Sequence changes in a minibinder against a SUKH-3 immunity protein

The target is a SUKH-3 immunity protein from an Actinomycetes toxin-antitoxin system.

Target sequence: MTPDEATEVARSCPPVSLPEDVRRVLTAVGWRSDRDVSAWVSTWLRDLYAGIPGSADRLPIHPAARELLDEFGGLSFRQLKQPGSTSGGYDVQVWPTEGRVLVDLFVAFGTDIGVPVFPLAWYEDGPGDIVCAADGRVYLLHEAGEFLIGATPDEAIIRLVRGEPFTPVDDHGEPLRH

Starting binder sequence: MKFTKEEKEEIKNIALKYANDKEKIKELYKILLKGLTSESNKAVRRFIRRILALIYYKRKGEEEKAEKVAKKIK

A model of the two together, with the target as the first chain:
């Protein structure tokens, strides 16, 4: 096997966690599979909590949100858009809301669903706040309602990048049945 | 604490008139957040989100989107 053939075989073996179309969008904006911006996230969290007295106690970051931010934090991308669809095509900025964290709204939503949430991203349409629950569920908090983006962080990232429609939730954060 | 119809209309009008006035909007946020003291606050969260959307679209000059959101506030 030549070096060129080994390189081609490696490229044809897709990563286990993310589909090729999603990886292409994320790579274009600076993502890599070994991306780790934990030092930046730590600095940013310190500044956030210093800027909002009492917020560290009311809105502590949990491991699921921390892992997502360590990998995807600071990325800005535009969702893919299906031809003829009204869903997708909006900008997503992966960091807690710039300039102001709406602590009371996040705490209130977390109380209703029974699990603390932490902000991950800003969504252009609406606009909306994208939040991660401590159990890894990811929600959109929006003027049109509250929606489940994904039951896991990986599912949420995939659906966000693809611009797939999100699932409305009940008062307890559970997807509404068909 | 729930907002009355008259309070919602007043809050909406403040947001429309003063969307670019950072100090007045800061005061408005304090009023909105007082509505989150009840356990059944989903309707209050929705109203707050609509006011935030209204302010956002007004600041961006997106008048048609701002009017569309404003019509949802009843």
């Amino acid at each position: 096997m030549t070096p060129d053939e080994a390189t081609e075989v490696a490229r044809s073996c897709p990563p286990v966690s993310l589909p090729e179309d999603v990886r292409r969008v994320l790579t274009a904006v600076g993502w890599r599979s070994d991306r780790d911006v934990s030092a930046w996230v730590s600095t940013w969290l310190r500044d956030l909590y210093a800027g909002i007295p009492g917020s560290a106690d009311r809105l502590p970051i949990h491991p699921a949100a921390r892992e997502l931010l360590d990998e995807f934090g600071g990325l800005s991308f535009r969702q893919l858009k299906q031809p003829g669809s009204t869903s997708g095509g909006y900008d997503v900025q992966v960091w807690p809301t710039e300039g102001r964290v709406l602590v009371d709204l996040f705490v209130a939503f977390g109380t209703d669903i029974g699990v603390p949430v932490f902000p991950l991203a800003w969504y252009e349409d609406g606009p909306g706040d994208i939040v991660c629950a401590a159990d890894g569920r990811v929600y959109l908090l929006h003027e049109a309602g509250e929606f489940l983006i994904g039951a896991t962080p990986d599912e949420a990232i995939i659906r966000l990048v693809r611009g797939e429609p999100f699932t409305p939730v009940d008062d307890h954060g559970e997807p509404l049945r068909h | 604490m729930k907002f009355t119809k008259e309070e919602k209309e007043e809050i909406k009008n403040i947001a429309l008139k003063y969307a670019n006035d950072k100090e007045k909007i800061k005061e408005l946020y304090k009023i909105l957040l007082k509505g989150l003291t009840s356990e059944s606050n989903k309707a209050v969260r929705r109203f707050i989100r609509r006011i935030l959307a209204l302010i956002y679209y007004k600041r961006k000059g997106e008048e048609e989107k701002a009017e569309k959101v404003a019509k949802k506030i009843k």

All structures here are computed, and the effect of each substitution is inferred from the predicted interface rather than measured.

The variant K42I + R50I + L52R + K72L is predicted to destabilize the complex severely, and it cannot be placed reliably on the target. In the starting design, binder Lys42 forms a salt bridge with target Asp171, while binder Arg50 and Lys72 both pair with target Glu143. Hydrophobic replacements cannot compensate these acidic groups, which may explain the loss. The start remains the working design.

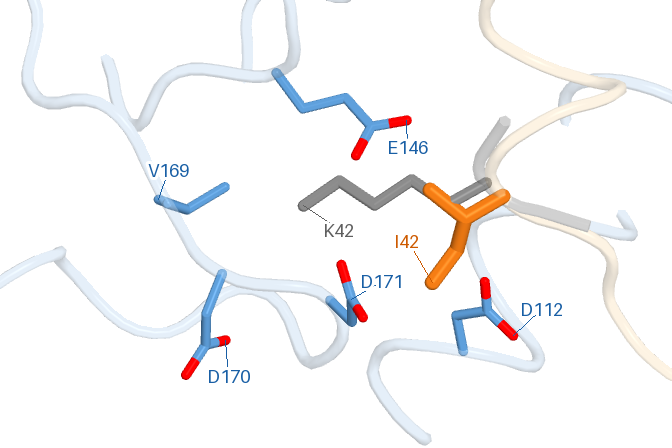
K42I near target Val169, Asp170 and Asp171, with the old side chain in gray, the new one in orange and target residues in blue. Here and below, any dashes link polar atoms that lie close in one sampled model; the text counts only contacts that most of the models share.

With L33K + E39M + R49P + R50Y, the complex is predicted to be much less stable, and no dependable arrangement emerges. Binder Arg49 normally lies against target Leu141, His142 and Glu143 and pairs with Asp129. Proline removes that side chain and probably distorts the binder's third helix, while the neighboring tyrosine gives up the Arg50 salt bridge.

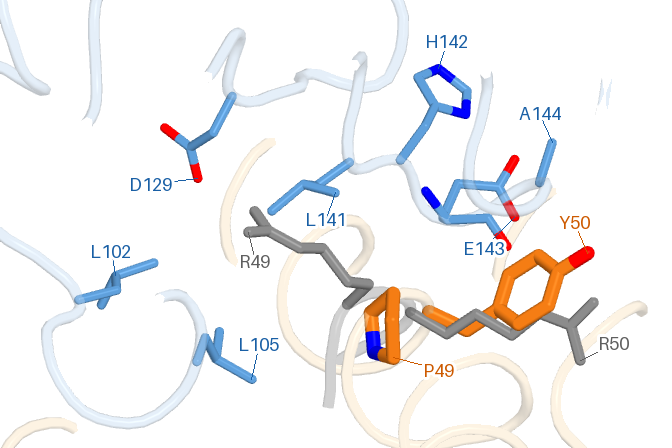
R49P and R50Y laid onto the earlier design's pose, near target Asp129, Leu141, His142 and Glu143.

L36K + K42R + R45H + Y56M is predicted to destabilize the complex strongly. Binder Leu36 rests against target Asp104 and Leu105, but lysine there makes no lasting contact. Binder His45 lacks the arginine's salt bridges to target Asp112 and Glu146, and Met56 keeps target Pro127 but loses Trp122. New charge pairs, including binder Arg42 with target Glu146, apparently cannot make up the difference.

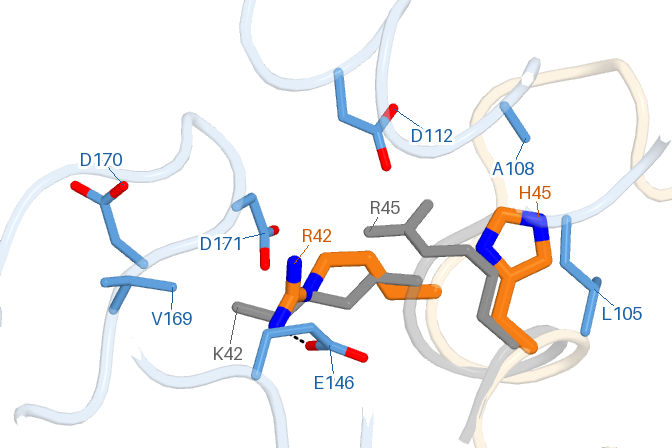
K42R and R45H near target Leu105, Asp112, Glu146 and Asp171.

Destabilization is also predicted for L33N + E39V + R45Y + I48L, though less severe. Binder Tyr45 keeps only target Leu105, losing Ala108, Phe109 and the salt bridges. Binder Asn33 and Leu48 let go of target Asp104 and Leu105, respectively. Binder Lys42 and Arg46 take over the pairings with target Asp112 and Glu146, which may soften the loss.

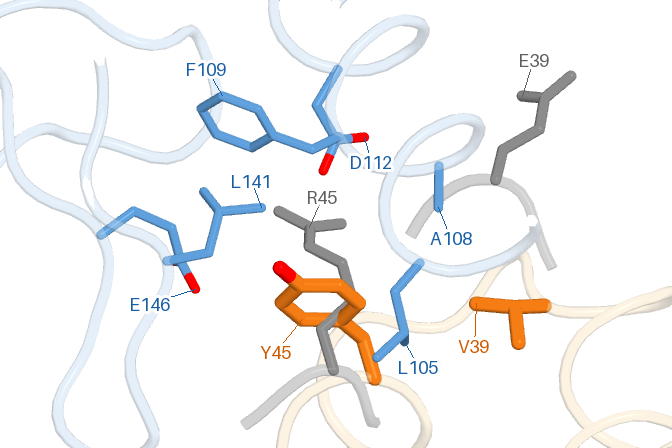
R45Y and E39V, with target Leu105, Phe109, Asp112 and Glu146.

M1G + L28I + L33I + T37K is predicted to stabilize the complex. Binder Thr37 had no persistent target contact, whereas Lys37 reaches target Asp104 to form a salt bridge, despite also approaching the like-charged target Arg58. Binder Ile33 keeps the leucine's contact with Asp104, and positions 1 and 28 stay off the interface. The new charge pair is a plausible contributor, though it is not tested alone. This variant becomes the working design, and all four substitutions carry forward.

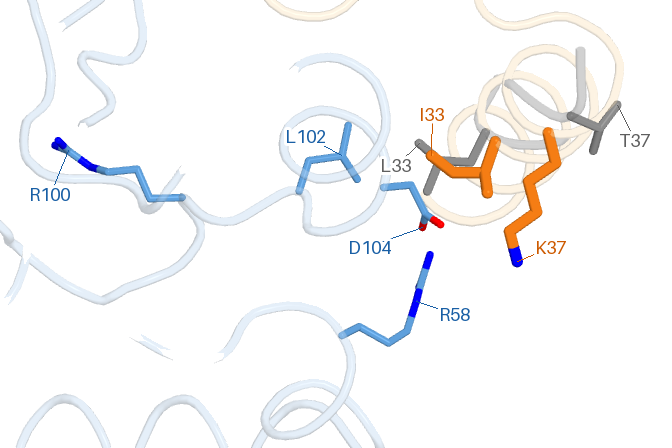
L33I and T37K near target Arg58 and Asp104.

Against this working design, I33V + K42R + R49Y + K72G is predicted to destabilize the complex greatly, leaving its arrangement uncertain. Binder Tyr49 cannot form the arginine's salt bridge to target Asp129, and Gly72 has no side chain to offer target Glu143. Losing both pairings may matter more than the conservative changes at 33 and 42.

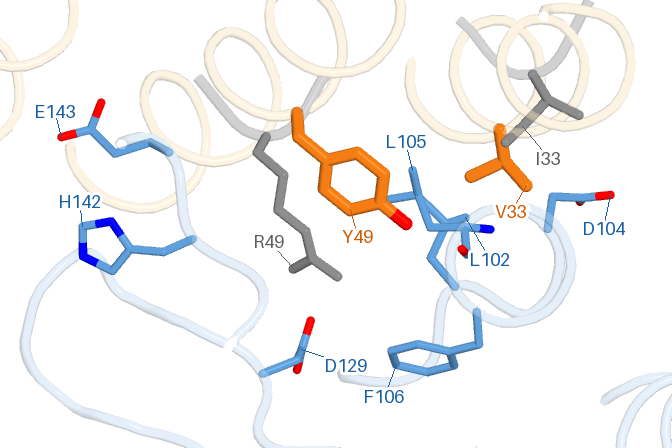
R49Y and I33V laid onto the earlier design's pose, with target Asp104, Asp129, His142 and Glu143.

For K37L + I48M + R49H + R50K, the prediction is a large loss of stability. Much of the contact survives: binder Met48 still meets target Leu105, His49 hydrogen bonds to target Asp129, and Lys50 still bonds to the backbone of target Glu143. However, the salt bridges from binder positions 37, 49 and 50 all disappear, suggesting that these hydrogen bonds do not adequately replace them.

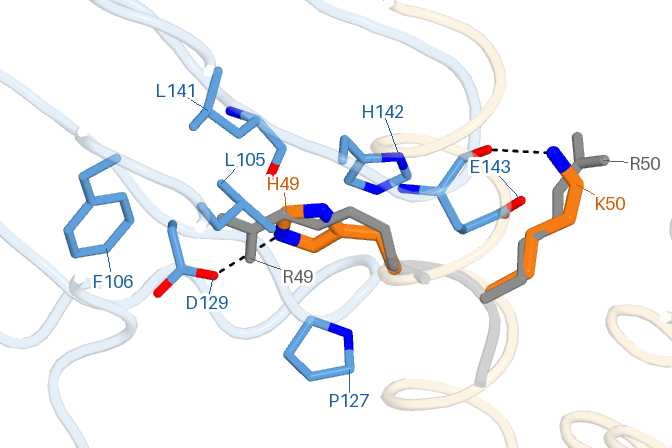
R49H and R50K near target Asp129, Leu141, His142 and Glu143.

K8L + I11V + I33K + L36K is predicted to destabilize the complex markedly. Binder Ile33 and Leu36 had rested against the target helix bearing Asp104, Leu105 and Ala108. Neither lysine holds a contact there, even with an acidic residue available, and the binder shifts. This patch seems to want nonpolar bulk at these positions. Binder positions 8 and 11 lie away from the target, although they could affect the fold.

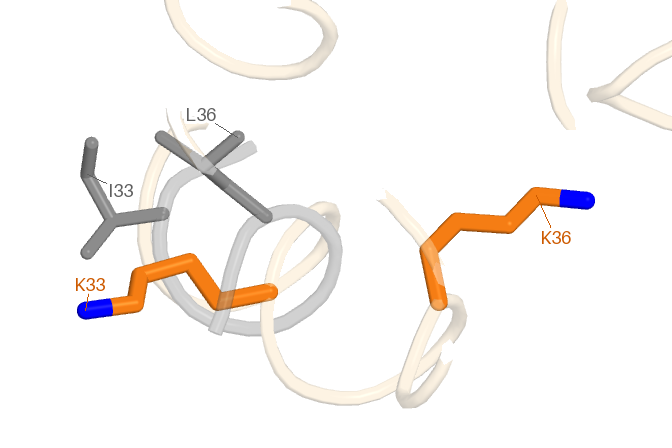
L36K and I33K, with the old binder laid onto the new pose and no target residue close enough to draw.

A far less stable complex is predicted for R46I + I48W + R49L + Y56W, with no trustworthy placement. Binder Leu49 cannot pair with target Asp129. Tryptophans may also crowd the places where binder Ile48 meets target Leu105 and binder Tyr56 meets target Trp122 and Pro127, but the model cannot confirm a clash.

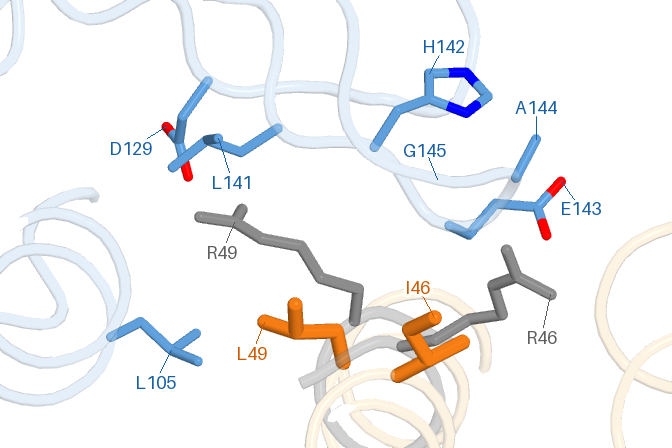
R49L and R46I laid onto the earlier design's pose, near target Asp129, Leu141, Glu143 and Ala144.

L36S + R50L + A53Q + Y57K is predicted to destabilize the complex sharply, and its geometry is unresolved. Serine removes most of the nonpolar surface that binder Leu36 offers target Leu105. The other substitutions alter binder Arg50 and Ala53, both against target Glu143, and binder Tyr57, which hydrogen bonds to the backbone of target Gly126. Any of these could contribute.

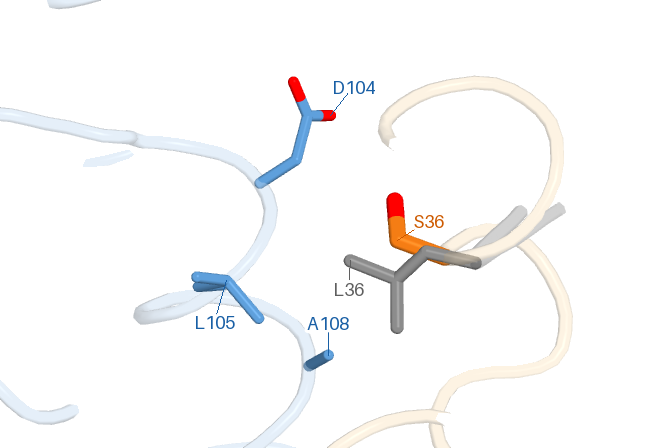
L36S laid onto the earlier design's pose, beside target Asp104, Leu105 and Ala108.

The variant R46H + R49F + Y56F + Y57F is predicted to lose a great deal of stability, and it finds no convincing position on the target. Binder Phe49 has no charge for target Asp129. The phenylalanines at 56 and 57 keep their rings but lack hydroxyls, probably costing the hydrogen bond from binder Tyr57 to target Gly126.

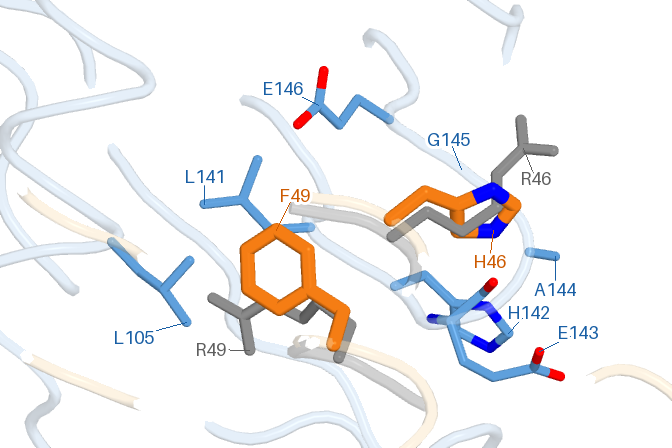
R49F and R46H laid onto the earlier design's pose, near target Leu141, His142, Glu143 and Ala144.

K26E + I48V + R49W + E62L is predicted to leave the stability of the complex about unchanged. Binder Trp49 loses the salt bridge to target Asp129 but keeps the arginine's neighbors and adds target Leu102, Leu105 and Phe106. Binder Glu26 pairs with target Arg100, where the lysine had no lasting contact, and Val48 still meets target Leu105. These gains may offset the lost charge pair, so arginine at 49 is not indispensable in this combination. The working design is kept.

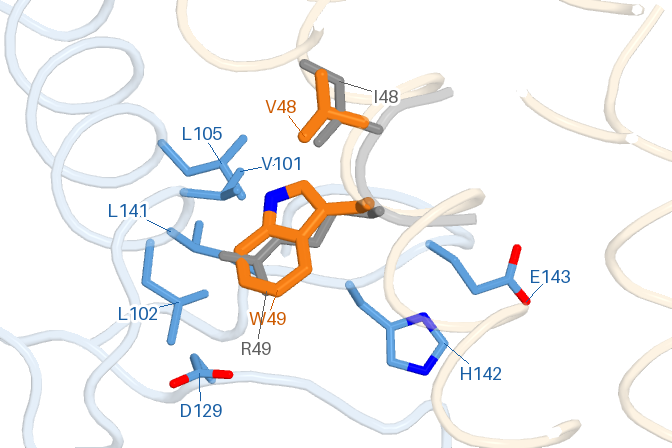
R49W and I48V near target Leu102, Leu105, Asp129 and Leu141.

With K42R + R45Q + I48T + R49E, the predicted destabilization is large. The binder moves to a different surface, around target Asp57, Pro60 and Ile61. At the original site, binder Gln45 would offer no charge to target Asp112 and Glu146, and Glu49 would face the like-charged target Asp129, a likely reason for the move.

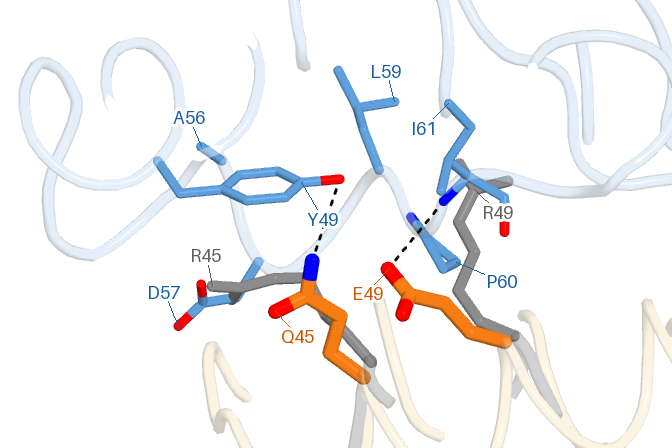
R49E and R45Q near target Asp57, Pro60 and Ile61, with the old binder laid onto the new pose.

K42Y + R46I + R49K + Y56S is predicted to destabilize the complex heavily, with no reliable binding mode. Binder Lys49 keeps a positive charge but lacks arginine's broad, flat end. The variant also removes two basic residues near the target's acidic surface and the ring that contacts target Trp122 and Pro127, so the lysine cannot be blamed alone.

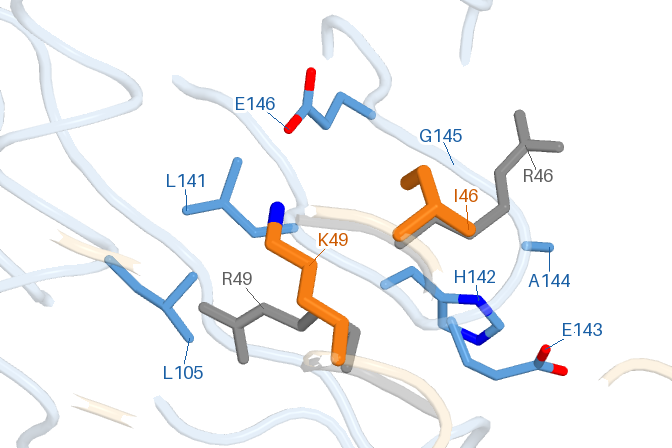
R49K and R46I laid onto the earlier design's pose, near target Leu141, His142, Glu143 and Glu146.

Strong destabilization is predicted for I33E + K42R + R45I + R49N. Binder Glu33 puts a negative charge beside target Asp104. Binder Ile45 preserves nonpolar contact with target Leu105 and Phe109 but loses the salt bridges, while the short Asn49 retains only target His142. Binder Arg42 pairs with target Glu146 and Asp171, apparently too little to compensate.

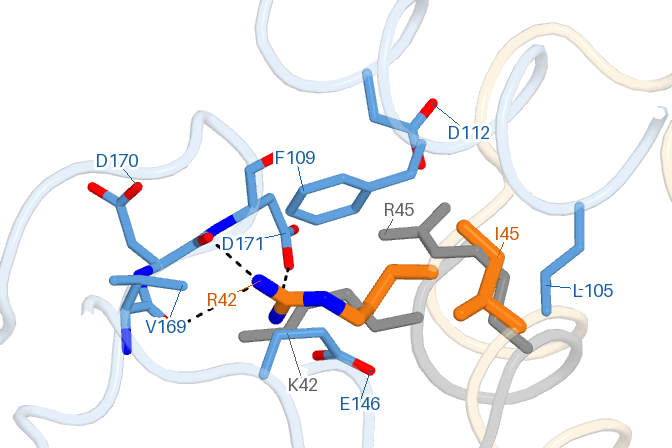
K42R and R45I near target Phe109, Asp112, Glu146 and Asp171.

L36K + I48A + Y56R + K72L is predicted to make the complex much less stable, and the binder's position is uncertain. Binder Leu36 and Ile48 both cover target Leu105, so replacing them together probably strips that hydrophobic patch. The variant also gives up the binder's ring beside target Pro127 and a salt bridge to target Glu143.

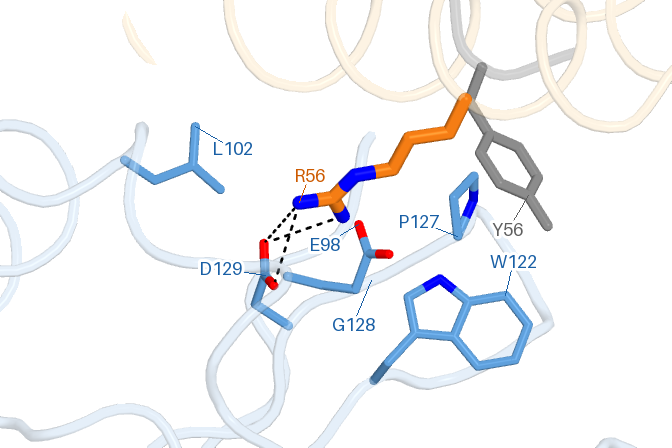
Y56R near target Trp122, Pro127 and Asp129.

K2P + K26E + K30E + L32F is predicted to stabilize the complex. Binder Lys26, Lys30 and Leu32 had no persistent target contacts. Now Glu26 and Glu30 both form salt bridges with target Arg100, and Phe32 rests against target Val101, while Pro2 stays off the interface. The binder's second helix thus gains complementary charge and nonpolar contact, which probably explains the gain. K26E also appeared in the neutral variant, so its own share is unclear. This becomes the working design.

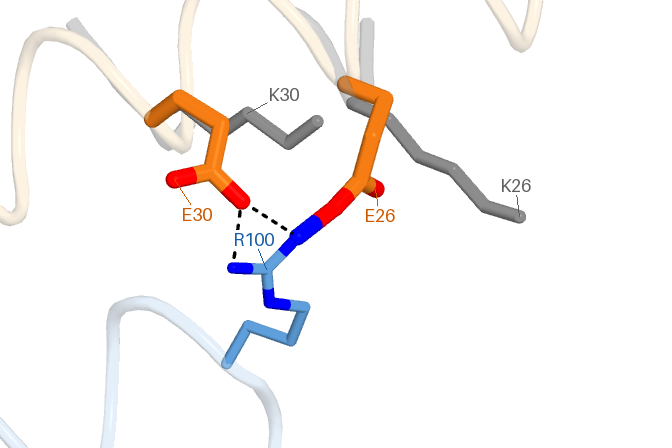
K26E and K30E beside target Arg100.

The best design overall carries M1G + K2P + K26E + L28I + K30E + L32F + L33I + T37K. It is predicted to form a more stable complex than the start, and its interface is modelled with confidence.

Final binder sequence: GPFTKEEKEEIKNIALKYANDKEKIEEIYEIFIKGLKSESNKAVRRFIRRILALIYYKRKGEEEKAEKVAKKIK

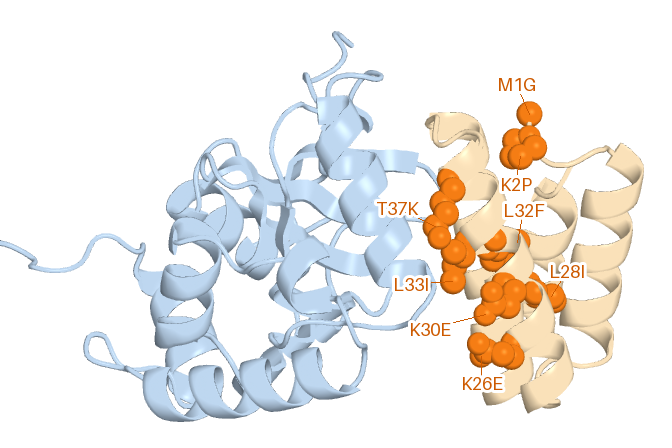
The final complex, with the target in pale blue, the binder in pale orange and side chains that differ from the start as orange spheres.

The predictions favor a binder whose third helix presents basic side chains to the target's acidic residues: Arg45 for target Asp112 and Glu146, Arg49 for target Asp129, and Arg50 for target Glu143, supported by Lys72 from the fourth helix. Tryptophan is the only replacement at 49 seen in a tolerated variant, possibly because it reaches additional hydrophobic surface. Binder Leu36 and Ile48 supply aliphatic cover for target Leu105, and binder Tyr56 and Tyr57 supply rings for the target loop at Gly126 and Pro127, with a hydrogen bond from Tyr57.

On the binder's second helix, the predictions favor acidic residues at 26 and 30 facing target Arg100, an aromatic ring at 32 against target Val101, and an aliphatic residue at 33. They disfavor polar or charged residues at 33 and 36, proline or an acid at 49, and the removal of several salt bridges at once. Because every variant combines substitutions, these preferences are inferences from groups of changes.